An arginine on a loop of the target, a DUF736 domain-containing protein from Brucella cytisi, is the most distinctive residue of this site: both CDR and framework residues of the starting nanobody gather around it. All structures and outcomes here are predictions from a model, and none has been checked by experiment.

Target: MAIIGSFSTNGNLISGAVRTLTVSMKARLLPIERTSRGAPDFRVMAGMAEVGAAWSSISNDGEHYISVKLDDPSFNAPINAALWPSETEGDYDLVWNRTKRDT

Starting nanobody: QVQLVQSGGGLVQAGGSLRLSCAASVRTLNIVRFGWYRQAPGKQRELVADIISSGGASYADSGKGRFTISRDNAKNTVYLQMNRLKPEDTAVYYCHALAIGPRIASAWGQGTQVTVSS

In silico complex, binder last:
Amino acid sequence: MAIIGSFSTNGNLISGAVRTLTVSMKARLLPIERTSRGAPDFRVMAGMAEVGAAWSSISNDGEHYISVKLDDPSFNAPINAALWPSETEGDYDLVWNRTKRDT
Amino acid sequence: QVQLVQSGGGLVQAGGSLRLSCAASVRTLNIVRFGWYRQAPGKQRELVADIISSGGASYADSGKGRFTISRDNAKNTVYLQMNRLKPEDTAVYYCHALAIGPRIASAWGQGTQVTVSS
């Protein structure tokens, strides 16, 4: 697995940066209203570009995390990752698994 | 940490109205989303209505035009006004909150029975 970004909370907003070999962008998670249980909780924005969606989730161990899908025409393929709490309160690591998680 | 306490509900005749309330207890968190869900026996819990902190609201088809979600940010409380109730609306109703602050947290209310008699 790899950390491909760093985010933090600021009031009602979760914001940070994504950095891979070919991606370098600041991003924000904006809450959006939902019409169904499976709809995203957030839209992912890089400036004015909508680059993905995110879902609030709870792991099998009861930990809150955010599942993130980044998808933009400039990407070779969609990037699936998760925001996990880091050691510092209010900070989150964007974690990517090379094998698309163990399942 | 988020704690939700529900009130309202009960037995009502078809065509009647009920108002559900759900009060959130939070300390360092801001509630960015409230939702109302319902679950009838043997069925999956389904979204009924959703409201974000800016006041934007959306509704599932089952209650659209009859149900209204609202929130009082000062009281951290969400409401569901249910009008023209039908026996098909009989279910346990749950509120849900998503909150952001030093950590992300969510919680469900304890559930409130709504029974609509014909």
């Amino acid at each position: 697995m790899a950390i491909i970004g760093s985010f933090s909370t600021n009031g009602n907003l979760i914001s940070g940066a994504v950095r891979t070999l070919t991606v370098s962008m600041k991003a924000r998670l904006l809450p959006i209203e939902r019409t169904s249980r499976g709809a995203p909780d957030f839209r992912v924005m890089a400036g004015m570009a909508e680059v993905g969606a995110a879902w609030s989730s709870i792991s099998n161990d009861g930990e809150h995390y955010i599942s993130v899908k980044l998808d933009d025409p400039s990407f070779n393929a969609p990037i699936n990752a998760a925001l996990w709490p880091s050691e510092t309160e209010g900070d989150y690591d964007l974690v990517w698994n090379r094998t698309k998680r163990d399942t | 940490q988020v704690q939700l306490v529900q009130s309202g509900g009960g037995l009502v005749q078809a065509g009647g109205s009920l108002r559900l309330s759900c009060a959130a207890s939070v300390r360092t968190l801001n509630i960015v989303r409230f939702g109302w869900y319902r679950q009838a026996p043997g069925k999956q819990r389904e979204l009924v209505a959703d409201i974000i902190s800016s006041g934007g609201a959306s509704y599932a088809d089952s209650g659209k035009g009859r149900f209204t979600i609202s929130r009082d940010n000062a009281k951290n409380t969400v409401y569901l006004q249910m009008n023209r109730l039908k026996p098909e609306d009989t279910a346990v109703y749950y509120c849900h909150a998503l909150a952001i602050g030093p950590r992300i947290a969510s919680a469900w209310g304890q559930g409130t029975q709504v029974t609509v008699s014909s």

Numbering runs sequentially along each chain, with no antibody scheme, making that arginine Arg34. Mutated residues always belong to the nanobody, and their contact partners to the target. Each candidate is built from and compared with the baseline, the best design so far.

One candidate has arginine in place of Ser53 and phenylalanine in place of Gly56, CDR2 residues that graze Asn12 and Glu33, respectively. Is it expected to bind less well than the baseline?

Result: Yes, it is predicted to bind far more weakly. No reliable pose emerges, perhaps because the rim cannot accommodate so much added bulk.

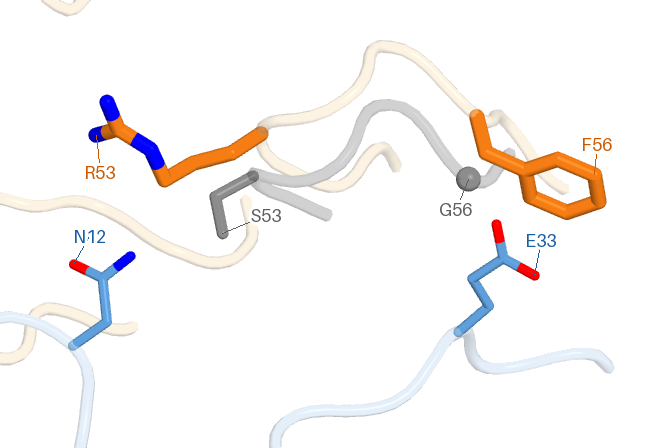
Arginine in place of Ser53 and phenylalanine in place of Gly56, with old side chains gray, new ones orange, and target Asn12 and Glu33 blue. The close-ups each come from a single predicted structure, whose polar contacts are dashed; the text follows the consensus of the predictions, so the two can differ.

Arg33 in CDR1 forms a salt bridge with Asp41 and hydrogen-bonds to the Ile32 and Asp41 backbones; Arg103 in CDR3 bonds to those of Ser86 and Thr88. Does serine in place of Arg33, with tyrosine in place of Arg103, lose or gain predicted affinity?

Result: It loses much of its predicted affinity and has no dependable pose. Serine probably cannot replace the salt bridge, though either mutation could be responsible.

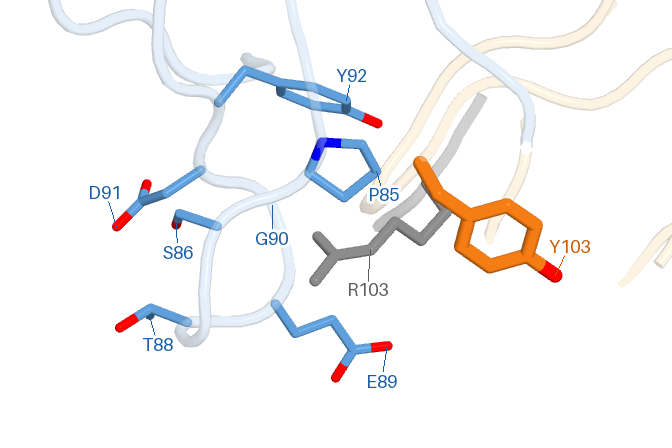
Tyrosine in place of Arg103, overlaid on the baseline pose near target Pro85, Ser86, Thr88 and Glu89.

How does the nanobody bind with histidine in place of both Arg33, the partner of Asp41, and Pro102, which rests on Glu89 and shares a backbone hydrogen bond with Gly90?

Result: It is modelled to bind far more weakly, in no settled orientation. Histidine, shorter and mostly neutral, may be a poor substitute for arginine.

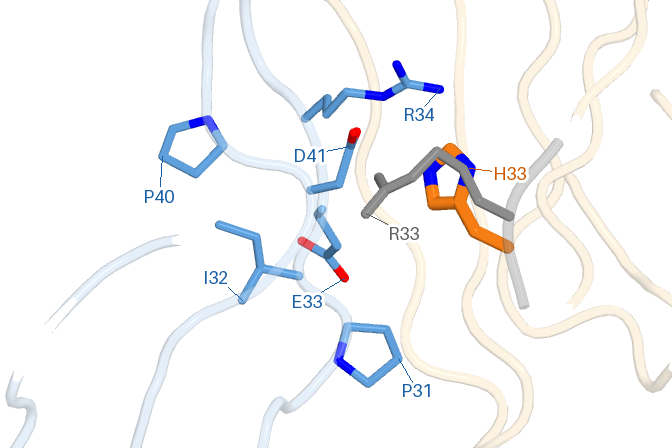
Histidine in place of Arg33, near target Ile32, Arg34 and Asp41.

Val32 in CDR1 touches Asn12 and Pro31, while Leu98 in CDR3 lies against target Asp41, Phe42 and Ser56. With leucine in place of Val32 and phenylalanine in place of Leu98, is modelled binding less or more avid?

Result: Far less avid, by prediction, with an uncertain pose. Both remain hydrophobic but grow, which suggests crowding.

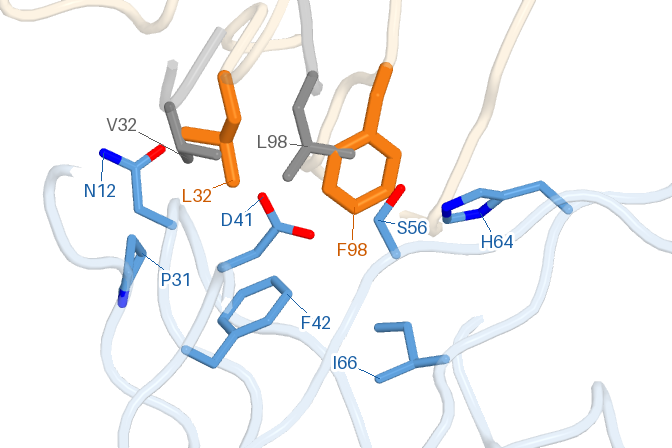
Leucine in place of Val32 and phenylalanine in place of Leu98, near target Pro31, Asp41 and Phe42.

Take histidine in place of Gly56, which brushes Glu33, and asparagine in place of Leu98, which covers Phe42. Is this candidate expected to keep, gain or lose binding?

Result: It is likely to lose a great deal. No convincing complex forms, possibly because a polar amide suits the aromatic surface poorly.

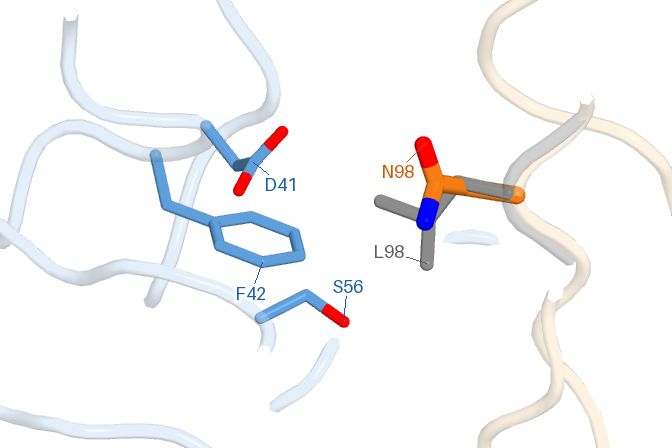
Asparagine in place of Leu98, overlaid on the baseline pose near target Asp41, Phe42 and Ser56.

In CDR2, Ile52 leans on Ile32 and Glu33, and Ser58 touches Glu33 and hydrogen-bonds to the Arg34 backbone. Is poorer binding expected with histidine in place of Ile52 and glutamate in place of Ser58?

Result: Yes, much poorer binding is predicted. The pose is unresolved, but repulsion between the new glutamate and target Glu33 is plausible.

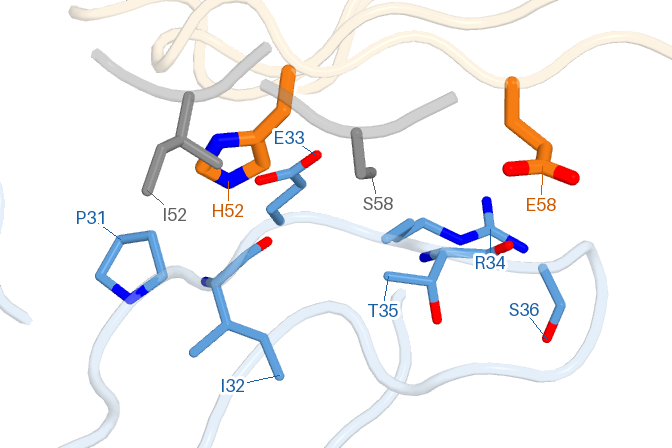
Histidine in place of Ile52 and glutamate in place of Ser58, near target Ile32, Glu33 and Arg34.

Ile100 in CDR3 nestles among Thr9, Ile14 and Phe42. Does computed affinity fall or rise with glutamate in place of Ile100 and leucine in place of Ile52, the neighbour of target Ile32?

Result: Predicted affinity falls steeply, leaving no trustworthy pose. Burying a charge in a largely hydrophobic patch is a likely cost.

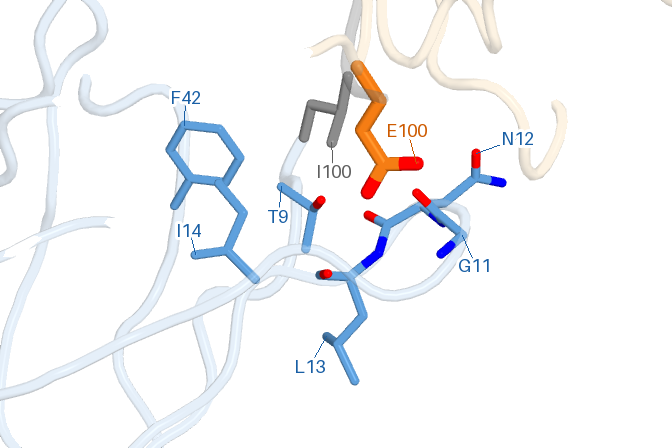
Glutamate in place of Ile100, overlaid on the baseline pose near target Thr9, Ile14 and Phe42.

How does binding compare with phenylalanine in place of Ile100, in that same patch, and aspartate in place of Ser58, beside Glu33?

Result: It is computed to be far weaker, with no clear placement. The ring may be too large, the acid may repel target Glu33, or both.

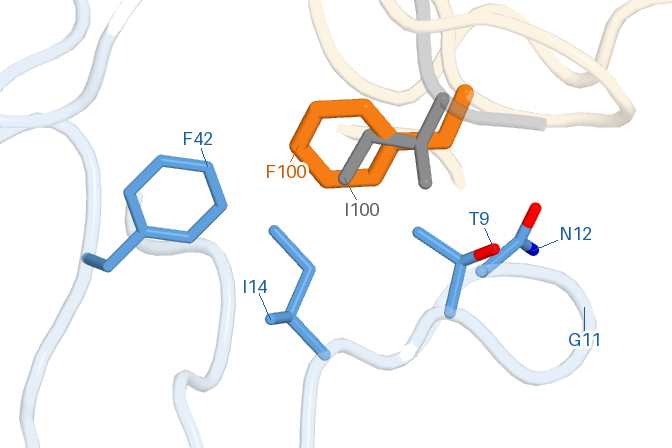
Phenylalanine in place of Ile100, overlaid on the baseline pose near target Thr9, Ile14 and Phe42.

Consider arginine in place of Ser58, which meets Glu33 and Arg34, and aspartate in place of Ser106, a CDR3 residue skimming target Ile58 and His64. Is this candidate predicted to bind less or more avidly?

Result: Far less avidly in the model, which cannot place it securely. Arginine could complement target Glu33, so its bulk or the accompanying aspartate may be the obstacle.

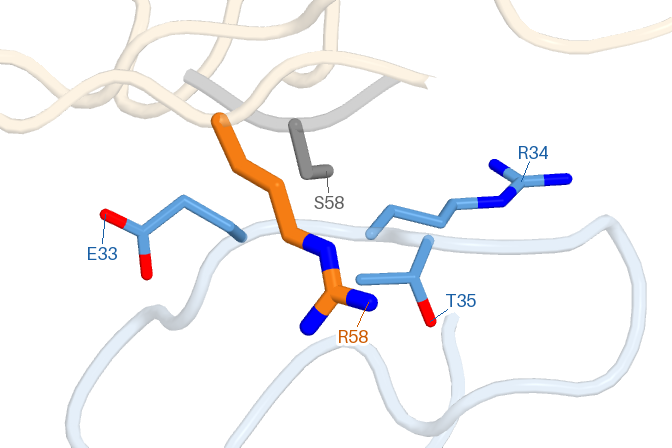
Arginine in place of Ser58, near target Glu33, Arg34 and Thr35.

Ile104 in CDR3 contacts Ile14, Ile66 and Tyr92, and its backbone hydrogen-bonds to Tyr92. Should phenylalanine in place of Ile104, with glycine in place of the lightly engaged Ser106, keep, gain or lose binding?

Result: A large loss is expected. Phe104 lies against His64, Tyr65, Ile66 and Tyr92, while nanobody Asp50 trades a hydrogen bond to the Arg34 backbone for a salt bridge. These contacts do not explain the loss.

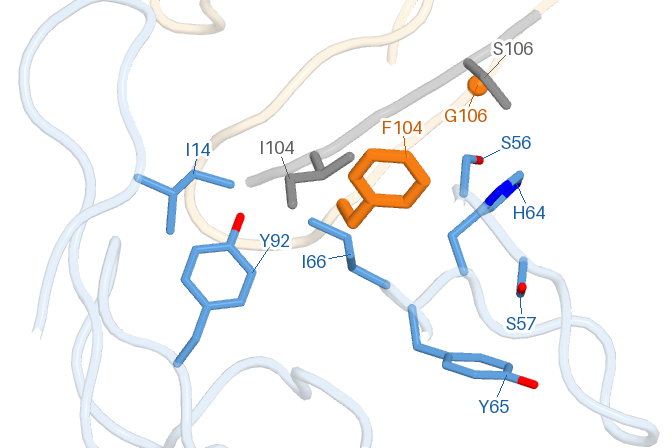
Phenylalanine in place of Ile104 and glycine in place of Ser106, near target His64, Tyr65, Ile66 and Tyr92.

Asp50 in CDR2 presses against Arg34 and bonds to its backbone. Is the nanobody expected to bind less well with glycine in place of Asp50 and isoleucine in place of Leu98, beside Phe42?

Result: Yes, predicted binding is far weaker, without a credible pose. Glycine offers target Arg34 no side chain, and isoleucine's different branching may fit badly.

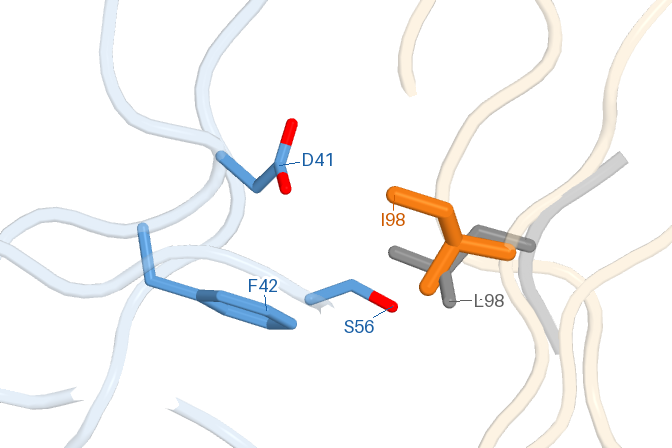
Isoleucine in place of Leu98, near target Asp41, Phe42 and Ser56.

Is modelled affinity lost or gained with alanine in place of Val32, which touches Asn12 and Pro31, and glutamine in place of Ile104, which touches Ile14, Ile66 and Tyr92?

Result: Predicted affinity drops sharply, and the pose is undetermined. Both mutations plausibly weaken hydrophobic packing.

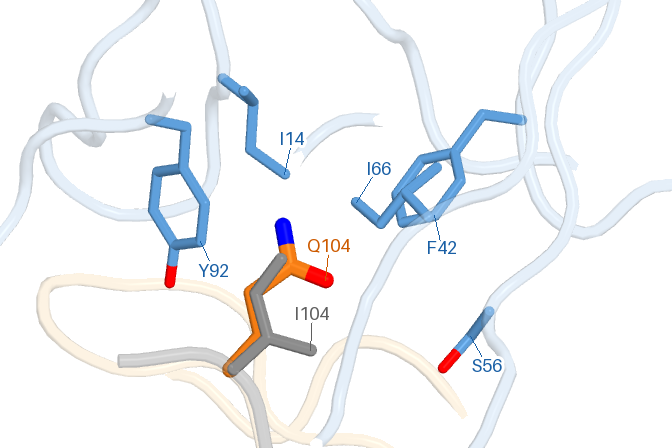
Glutamine in place of Ile104, overlaid on the baseline pose near target Ile14, Ile66 and Tyr92.

How does the nanobody bind with tyrosine in place of Val32 and threonine in place of Ile52, two residues that together line target Pro31 to Glu33?

Result: Much more weakly, the model predicts, with no firm arrangement. Tyrosine may crowd this stretch, while threonine offers less nonpolar surface.

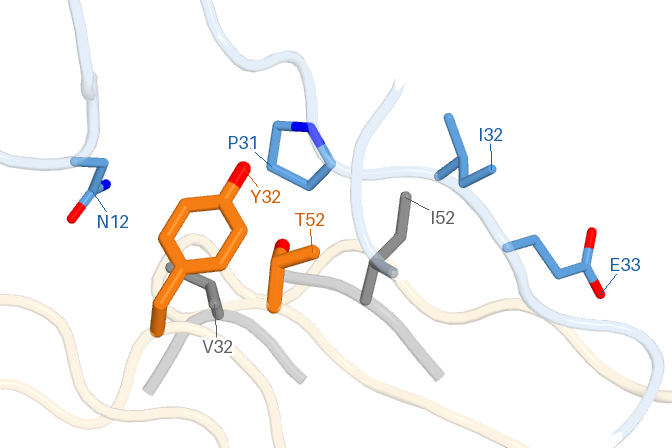
Tyrosine in place of Val32 and threonine in place of Ile52, near target Asn12, Pro31, Ile32 and Glu33.

Asn30 in CDR1 touches Asn12, and Arg103 reaches along target Pro85 to Glu89. Is computed binding less or more avid with leucine in place of Asn30 and glycine in place of Arg103?

Result: Far less avid binding is predicted. With no reliable pose, lost polar contacts and a floppier CDR3 are only possibilities.

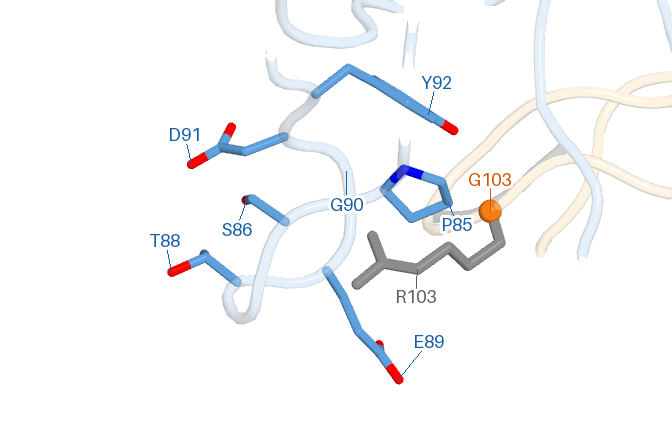
Glycine in place of Arg103, near target Pro85, Ser86, Thr88 and Glu89.

Take glycine in place of Pro102, which rests on Glu89, and valine in place of Ile104, which meets Ile14, Ile66 and Tyr92. Is binding expected to hold, rise or fall?

Result: It is likely to fall. Val104 retains those partners and Gly102 keeps the backbone bond to Gly90, but it leaves Glu89, and nanobody Leu98 loses target Asp41 and Ser56. A looser loop may be the cause.

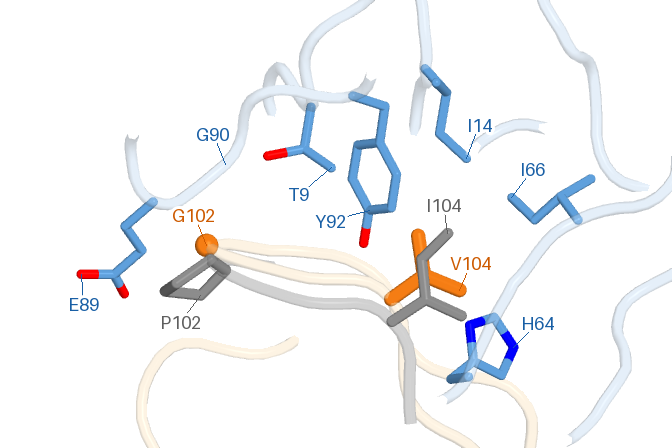
Glycine in place of Pro102 and valine in place of Ile104, near target Ile66, Glu89, Gly90 and Tyr92.

Ser58 hydrogen-bonds to the Arg34 backbone, and the backbone of Gly101 in CDR3 bonds to Thr9. Is the nanobody expected to bind less well with alanine in place of both Ser58 and Gly101?

Result: No, it is predicted to bind better, and this becomes the baseline. Both bonds disappear, but Ala58 still touches Glu33 and Ala101 rests on Thr9. Nanobody Asp50 gains a salt bridge with Arg34, and Asn30 and Ser53 gain hydrogen bonds to Gly11 and Asn12, respectively. Small methyl groups may steady CDR3 or let CDR2 settle, though neither mutation can be credited alone.

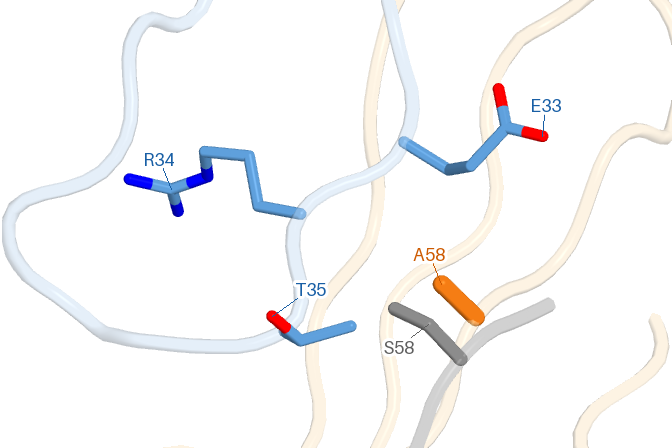
Alanine in place of Ser58, near target Glu33, Arg34 and Thr35.

With both alanines carried forward, Val32 touches only Asn12, and Pro102 still meets Glu89 and Gly90. Does tyrosine in place of Val32, with histidine in place of Pro102, lose or gain computed affinity?

Result: It loses heavily in predicted affinity and lacks a dependable pose. Tyrosine's bulk or the loss of proline's rigidity could account for this.

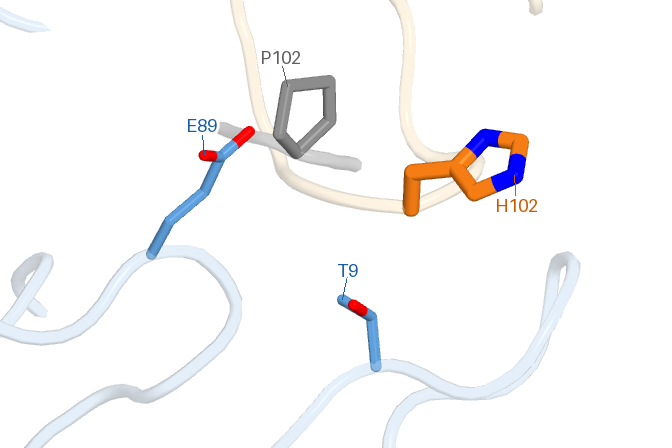
Histidine in place of Pro102, near target Thr9 and Glu89.

How does binding compare with lysine in place of Arg33, which pairs with Asp41, and tyrosine in place of Leu98, which lies on Phe42?

Result: It is modelled as far weaker, with no convincing complex. Lysine keeps the charge but lacks arginine's spread of hydrogen-bond donors, and tyrosine may be too large.

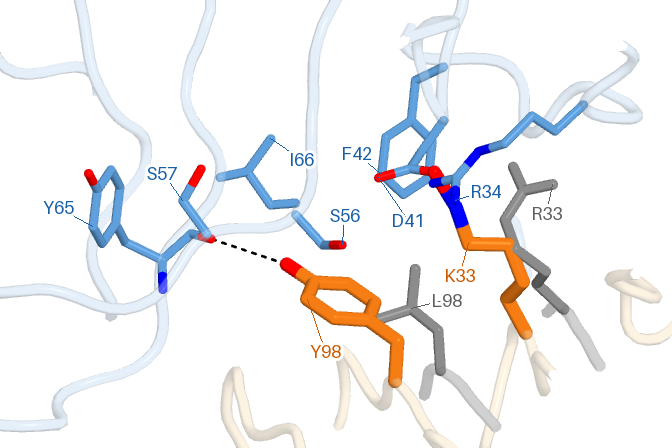
Lysine in place of Arg33 and tyrosine in place of Leu98, near target Arg34, Asp41, Phe42 and Ser56.

In this baseline, Arg103 only grazes Pro85 and Tyr92, while Ile104 contacts target Ser56, His64, Tyr65, Ile66 and Tyr92. With lysine in place of Arg103 and leucine in place of Ile104, is modelled binding less or more avid?

Result: More avid, by prediction, and both mutations are kept. Lys103 lies against Glu89, and Leu104 against His64, Tyr65, Ile66 and Tyr92, without the backbone bond to Tyr92. Charge complementarity or a better hydrophobic fit may help, but several contacts with target Asn12 vanish, so the explanation is incomplete.

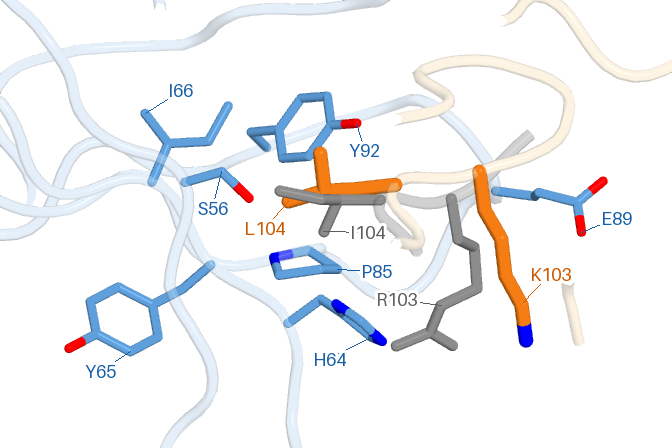
Lysine in place of Arg103 and leucine in place of Ile104, near target His64, Ile66, Glu89 and Tyr92.

This candidate, carrying Ala58, Ala101, Lys103 and Leu104, is the best overall. Its interface is confidently modelled, and it is predicted to bind far better than the starting nanobody.

Final nanobody: QVQLVQSGGGLVQAGGSLRLSCAASVRTLNIVRFGWYRQAPGKQRELVADIISSGGAAYADSGKGRFTISRDNAKNTVYLQMNRLKPEDTAVYYCHALAIAPKLASAWGQGTQVTVSS

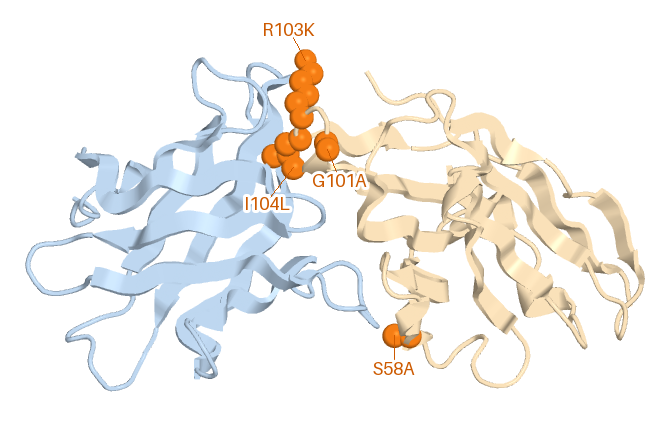
The whole final complex, with the target pale blue, the nanobody pale orange and side chains that differ from the start as orange spheres.

The predictions favor a polar grip beside closely fitted hydrophobic side chains, although paired mutations leave each position's preference an inference. On the nanobody, arginine at 33 pairs with target Asp41, while aspartate at 50 joins framework Tyr37 and Leu47 around target Arg34. Aliphatic residues supply the packing: Val32 and Ile52 near target Pro31, Leu98 on target Phe42, Ile100 on target Ile14, and Leu104 against target Ile66 and Tyr92. Around these, the model favors alanine at nanobody positions 58 and 101, proline at 102 and lysine at 103. It disfavors aromatic or polar replacements for the aliphatic residues, charged side chains at 58, and new glycines in CDR3.